# Swapping side chains on a nanobody against a DUF4864 protein

The target is a DUF4864 domain-containing protein from Rhodobacterales: MRFLKILAIVAVMNPLVAQAQVGDQARAYGALERTVLGQMEAFRDGDLTAAFEFASDDIQRYFGSPEVFGMMVARGFSMVVDPEDVTFLDNRPEGRSVWQKVLVKSKSGESFVLDYELVPDSEGWKINAVLPVPASGLSA

The starting binder is this nanobody (both chains are numbered sequentially): QVQLQESGGGLVQPGGSLRLSCAASGDISRILFVGWYRQSPGKQRELVATISNLGATFHVYSVKGRFTISRENAKNAWYLQMNSLKPEDTGVYYCHALIRGRGGSWGQGTQVTVSS

Backbone model:
């Protein structure tokens, strides 16, 4: 797993130093970030069953199967299937949900900011929505 | 609440075409997906096609190339264009929306019958 946002900051052109910084960052990741990265890892591995289990009950009931869910994600959200870079931005609570903004760089070099809604359940956090964040809201 | 109303079903000959419409009313701002599901005689309701709030579409293999899901944002309406219809496409077609924070909402269905 590559943890690229801190690597870029420490980019002394030495992978070993970058790996140490990534290691500390990875150990500091919270449950929200691990949930998002876990689903991306499942997609990268082609493990659609595992990827589906990260989705909320509502999502699972809507699609009915990991295969249909996975094909929809591959067609409509391909940037989360095998991203080149993932950077976690701000998050905020909303009722029982937490919204986590995620900067994703695709293998083609295109960047996307996605707003993940995470909802709690008995097994931890589940991904309930992934919405685009308008570029105007990020140009700060 | 989101309310969904289907229209456009009917009786059509094999090889014919129909266009189903789904109009949404109520609090539609949180719709994540809209899909068309069908219930064929003696079978369970199954997904036919779905479209995300970002415009990405998926069609099940049995209808790919013949059916096209689309959305018209200005009218809060979704469509299923059904071409090259076959008797096995016969069934009740339902519009189904997944609404963030509220779960799924179903329309009442529209009958499609493909028969000579």

Every structure and binding effect here is computed, and none has been measured.

## F58W

The binder's F58, in CDR2, rests against the target's helical residues V68 and M71. Suppose it were tryptophan. Would the nanobody become a poorer binder?

No, it is predicted to be a better one, and F58W becomes the current lead. W58 keeps both contacts and adds the target's M72, so better contact with this greasy patch may explain the gain. Elsewhere, the binder's A56 meets the target's R75, while its R100 loses a salt bridge to the target's E94.

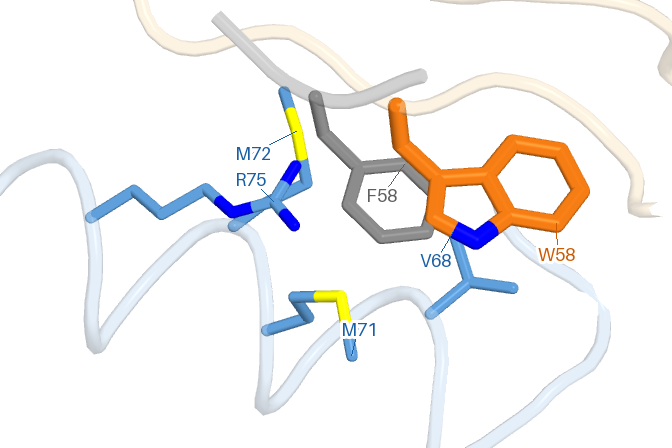
F58W beside the target's V68, M71, M72 and R75, with the old side chain gray, the new one orange and target residues blue. In every panel, a dashed line is a polar contact in that particular model; the text goes by what most predictions agree on, which may be fewer bonds.

## L98T

In CDR3, the binder's L98 nestles against the target's D58, I59 and Y62. Does the L98T mutant bind more tightly or more loosely than the current lead?

Far more loosely, by prediction, with no reliable placement on the target. Threonine is shorter and more polar, and probably cannot cover I59 and Y62 as leucine does.

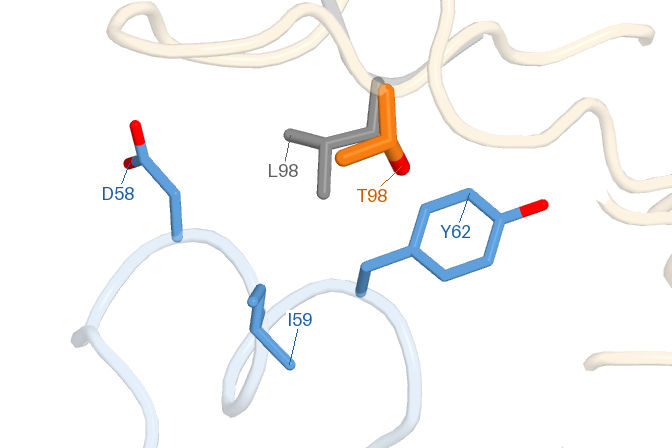
L98T laid onto the earlier design's pose, with the target's D58, I59 and Y62.

## F33I

The binder's F33, in CDR1, touches the target's Y62, F63 and M72. What does F33I do to binding?

Predicted binding suffers badly, and the complex becomes uncertain. Isoleucine is hydrophobic too, which suggests that this cluster of rings and methionine needs the reach or flat face of phenylalanine.

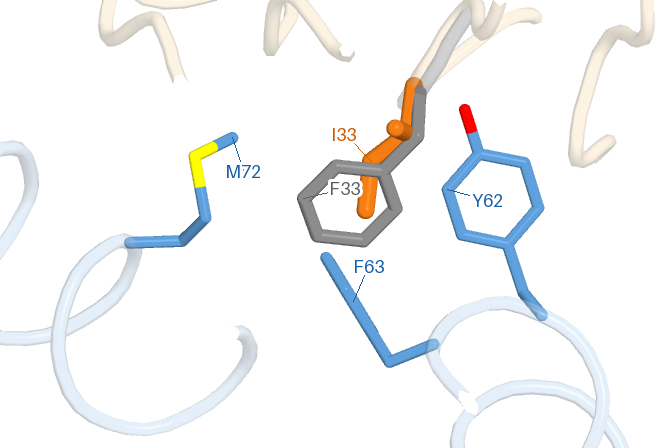
F33I superimposed on the earlier pose, near the target's Y62, F63 and M72.

## V34Y

Next door, the binder's V34 makes a backbone hydrogen bond to the target's Y62. With V34Y in place, would binding weaken?

Yes, sharply in the model, which finds no convincing way to dock the mutant. Tyrosine has the same backbone, so the contact alone doesn't explain this. The side chain here usually points into a nanobody's core, where a large ring could distort the strand facing Y62.

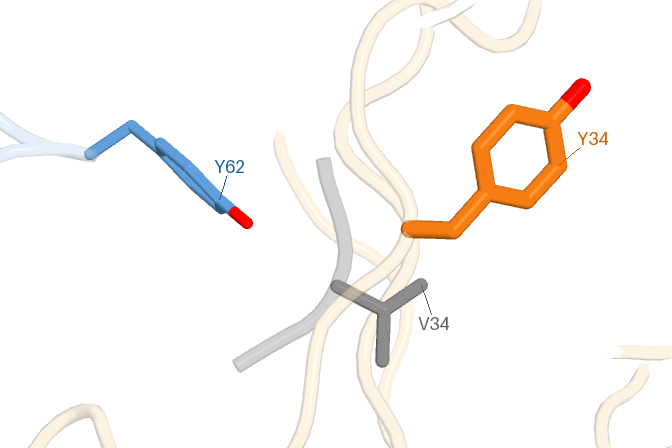
V34Y shown with the target's Y62.

## G103D

The binder's G103, in CDR3, only grazes the target's D58. Is the G103D mutant a tighter or looser binder than the current lead?

A much looser one is predicted, and its position on the target is unclear. Aspartate may be repelled by D58, or the loop may need glycine's flexibility.

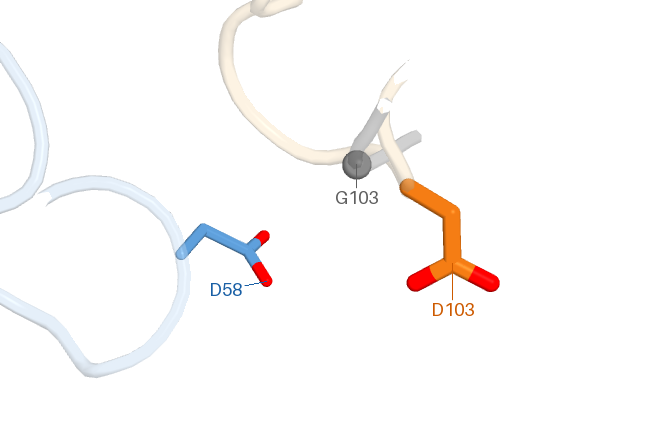
G103D placed on the earlier pose, beside the target's D58.

## R100Y

In the current lead, the binder's R100 in CDR3 lies against W99 and E117 on the target's strands. How does R100Y affect binding?

Favourably: computed binding improves, and this mutant takes the lead. Y100 keeps W99 and trades E117 for the target's A129 and L131. An aromatic ring plausibly suits these nonpolar neighbours better than a charge does. The binder's framework residue L47 also picks up the target's F63.

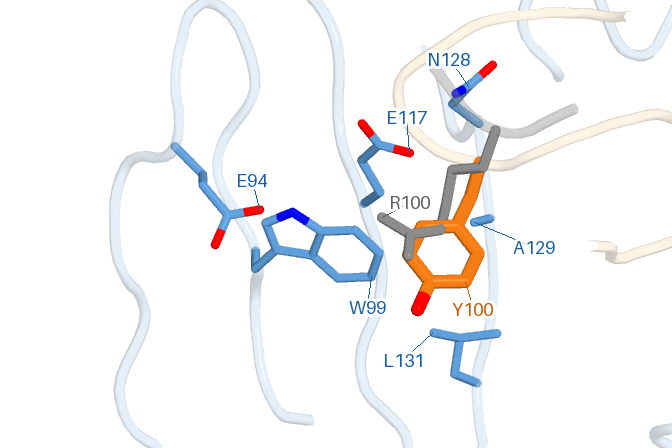
R100Y among the target's E94, W99, E117, N128, A129 and L131.

## T57F

The binder's T57, in CDR2, hydrogen-bonds through its backbone to the target's R75. If it were phenylalanine, would the nanobody bind less well?

No, it is expected to bind about as well as before, and the lead keeps T57. F57 makes the same backbone bond, and its ring finds no new partner, which likely explains the tie.

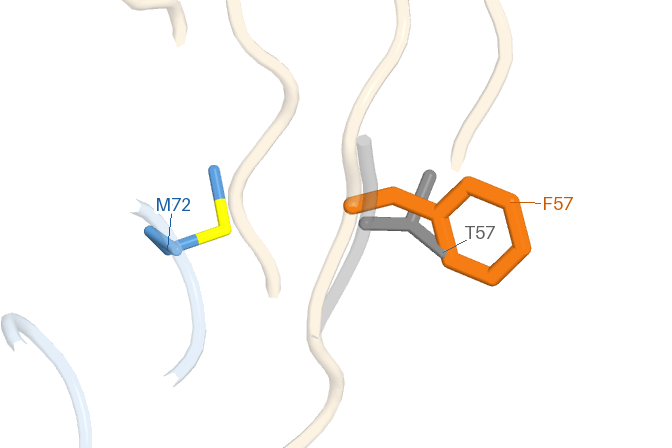
T57F shown with the target's M72.

## W58S

The binder's W58 covers the target's V68, M71 and M72. Does W58S tighten or loosen the current lead's hold?

It loosens the predicted hold drastically, leaving no trustworthy bound arrangement. Serine removes the ring and brings a hydroxyl to a nonpolar patch. This mutant alone cannot say which change matters.

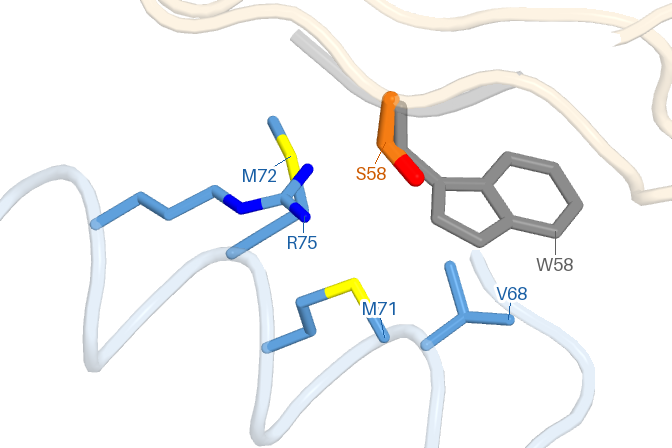
W58S overlaid on the earlier pose, with the target's V68, M71, M72 and R75.

## S52A

The binder's S52, in CDR2, just brushes the target's M72. What is the effect of S52A?

Neutral: modelled binding is essentially unaltered, so the swap is not kept. A52 brushes M72 just as lightly, suggesting that the hydroxyl contributes little. A salt bridge appears between the binder's R30 and the target's E94, with no net benefit.

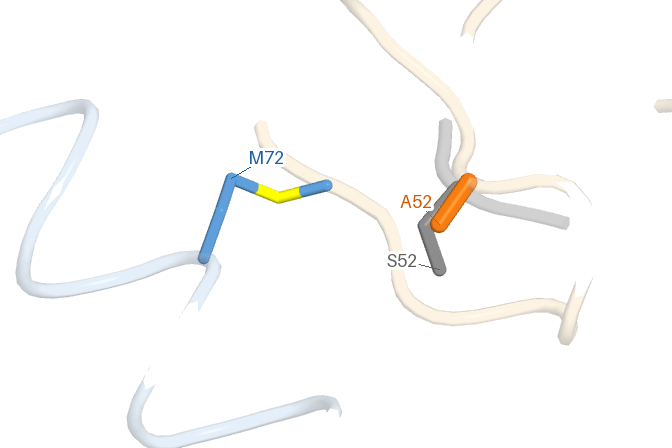
S52A next to the target's M72.

## T57D

Back at the binder's T57, the contact is a backbone hydrogen bond to the target's R75. Suppose aspartate sat here. Would binding be poorer?

Yes, it is predicted to be poorer, and T57 stays. Yet D57 keeps the backbone bond and adds a salt bridge to R75, and the binder's R30 again pairs with the target's E94. These contacts don't explain the loss. Perhaps stripping water from the aspartate costs more than the bridge repays.

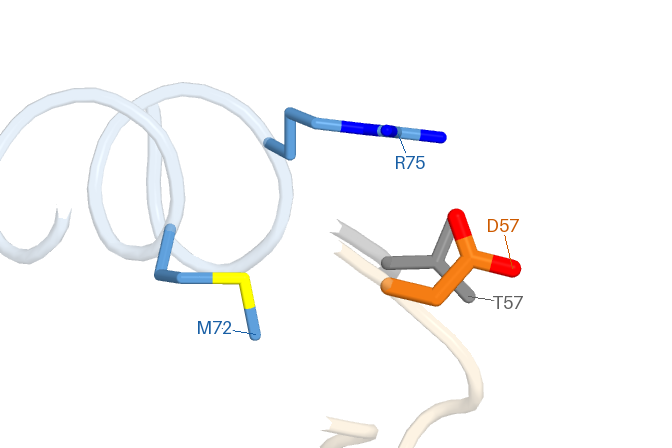
T57D with the target's M72 and R75.

## W58A

The current lead still has W58 against the target's V68, M71 and M72. Does the W58A mutant bind more tightly or more loosely?

More tightly, according to the prediction, and it becomes the current lead. A58 touches M71 and M72 but not V68. The binder's S52 settles against the target's M72, while its T50, L54 and L98 lose contact with the target's M72, F77 and D58, respectively.

The contacts don't readily explain this gain. Since alanine and tryptophan both fare far better than serine, nonpolar character seems to matter more than size, and the small methyl group may let CDR2 reseat itself.

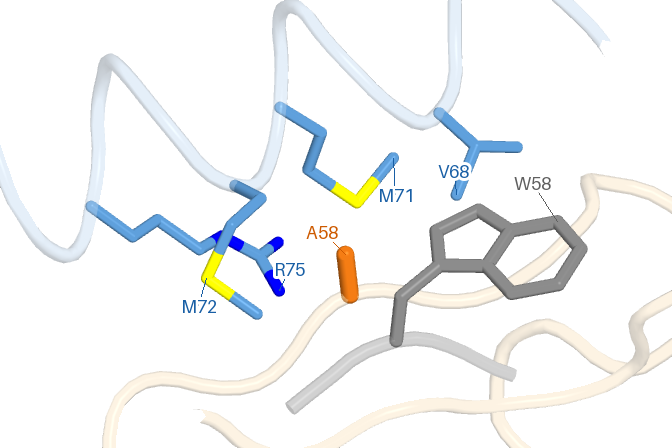
W58A facing the target's V68, M71, M72 and R75.

## R30L

The binder's R30, in CDR1, makes only glancing contact with the target's E94. How does binding respond to R30L?

Very unfavourably in the model, so R30 stays. L30 has no lasting contact with the target, and the binder's Y100 loses the target's L131. Arginine may supply a useful attraction to E94 or help position the loops, though so light a contact hardly accounts for so large a drop.

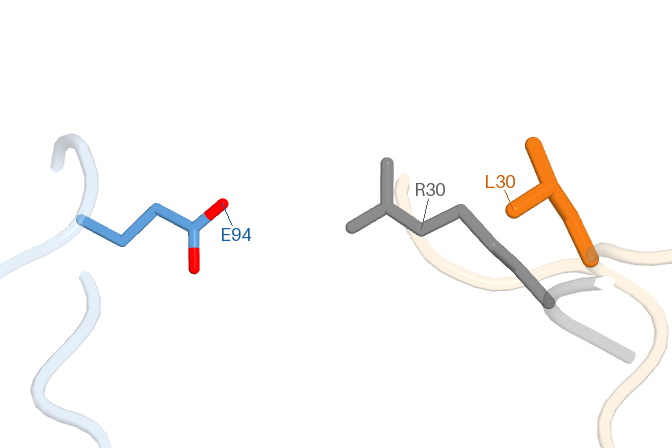
R30L shown with the target's E94.

## H59E and I99L

The binder's H59, in CDR2, skims the target's V68, M71 and R75, while its I99, in CDR3, has no consistent target contact. Suppose H59E and I99L were both present. Would this be a poorer binder?

No, a better one by prediction, and both swaps join the lead. E59 forms a salt bridge with R75, L99 still has no steady partner, and the binder's G101 gains a backbone hydrogen bond to the target's N128. The charge pair could be helping, or L99 could be adjusting CDR3. Neither swap is tested alone, so neither can take the credit.

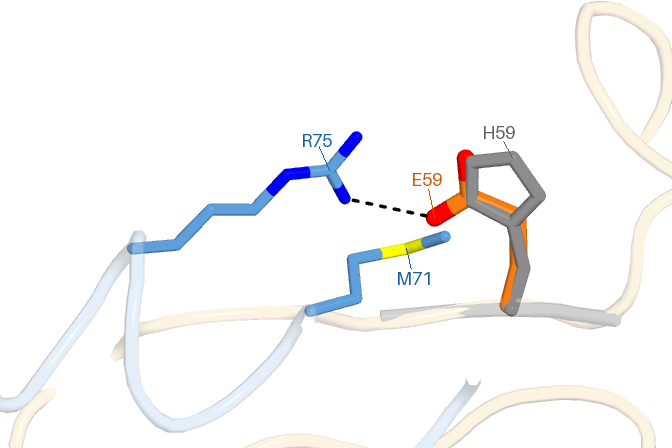
H59E with the target's M71 and R75.

## T50R and I51L

In CDR2, the binder's T50 both hydrogen-bonds to and leans against the target's Y62, and its I51 lightly touches the target's M72. With T50R and I51L together, is binding tighter or looser than in the current lead?

Far looser in the calculation, which yields no dependable complex. A long, charged arginine may not fit where threonine meets Y62, but I51L could also disturb the strand. The two effects cannot be separated.

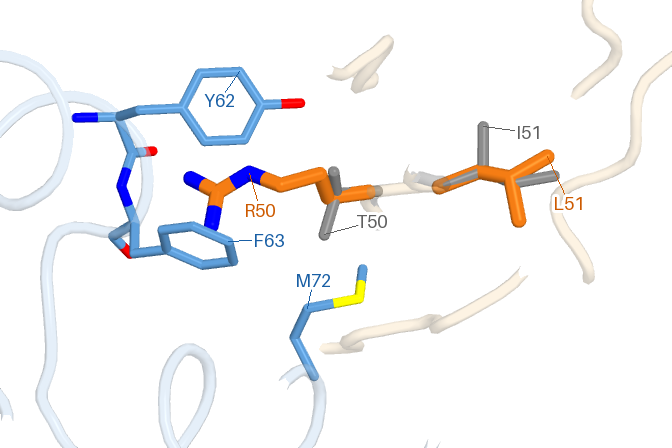
T50R and I51L laid onto the earlier pose, with the target's Y62, F63 and M72.

## S52V

In the current lead, the binder's S52 sits against the target's M72. What does S52V do to binding?

Predicted binding suffers, and serine stays. V52 keeps M72 and adds the target's F77, so extra contact is no guarantee of improvement. Alanine was tolerated in an earlier lead, which hints that branched valine is too bulky here.

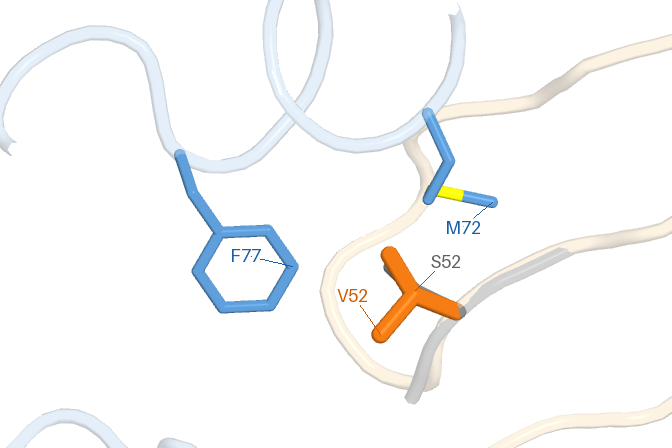
S52V beside the target's M72 and F77.

## The resulting design

The best design overall carries F58A (by way of tryptophan), H59E, I99L and R100Y: QVQLQESGGGLVQPGGSLRLSCAASGDISRILFVGWYRQSPGKQRELVATISNLGATAEVYSVKGRFTISRENAKNAWYLQMNSLKPEDTGVYYCHALLYGRGGSWGQGTQVTVSS

It is predicted to bind far better than the starting nanobody, and its modelled interface is confident.

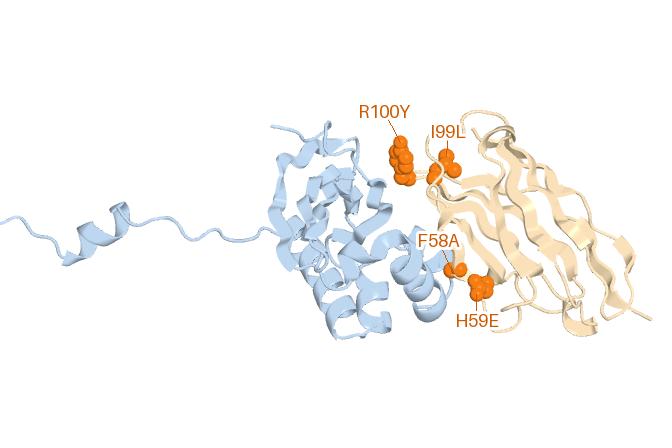
The whole final complex, with the target pale blue, the binder pale orange and side chains that differ from the start as orange spheres.

## What this target wants

The predictions favor a binder built around the target's Y62. The binder's F33, Y37, T50, H96 and L98 surround it, and V34, G35, Y37 and T50 supply hydrogen bonds. Keep the aromatic ring at 33, leucine at 98 and valine at 34, and leave T50 and I51 as they are.

Along the target's M71 and M72, the models prefer a nonpolar residue at binder position 58, with alanine the best tried, and a small one at 52. The target's R75 takes a backbone bond from position 57 and a salt bridge from E59, a swap favored in company with I99L. On the target's strands, tyrosine at binder position 100 suits W99 and L131 better than arginine does.

The predictions also argue against serine at binder position 58, valine at 52, aspartate at 57 or 103, and leucine in place of R30. A faint contact does not make a residue safe to swap, and an added salt bridge does not ensure better predicted binding.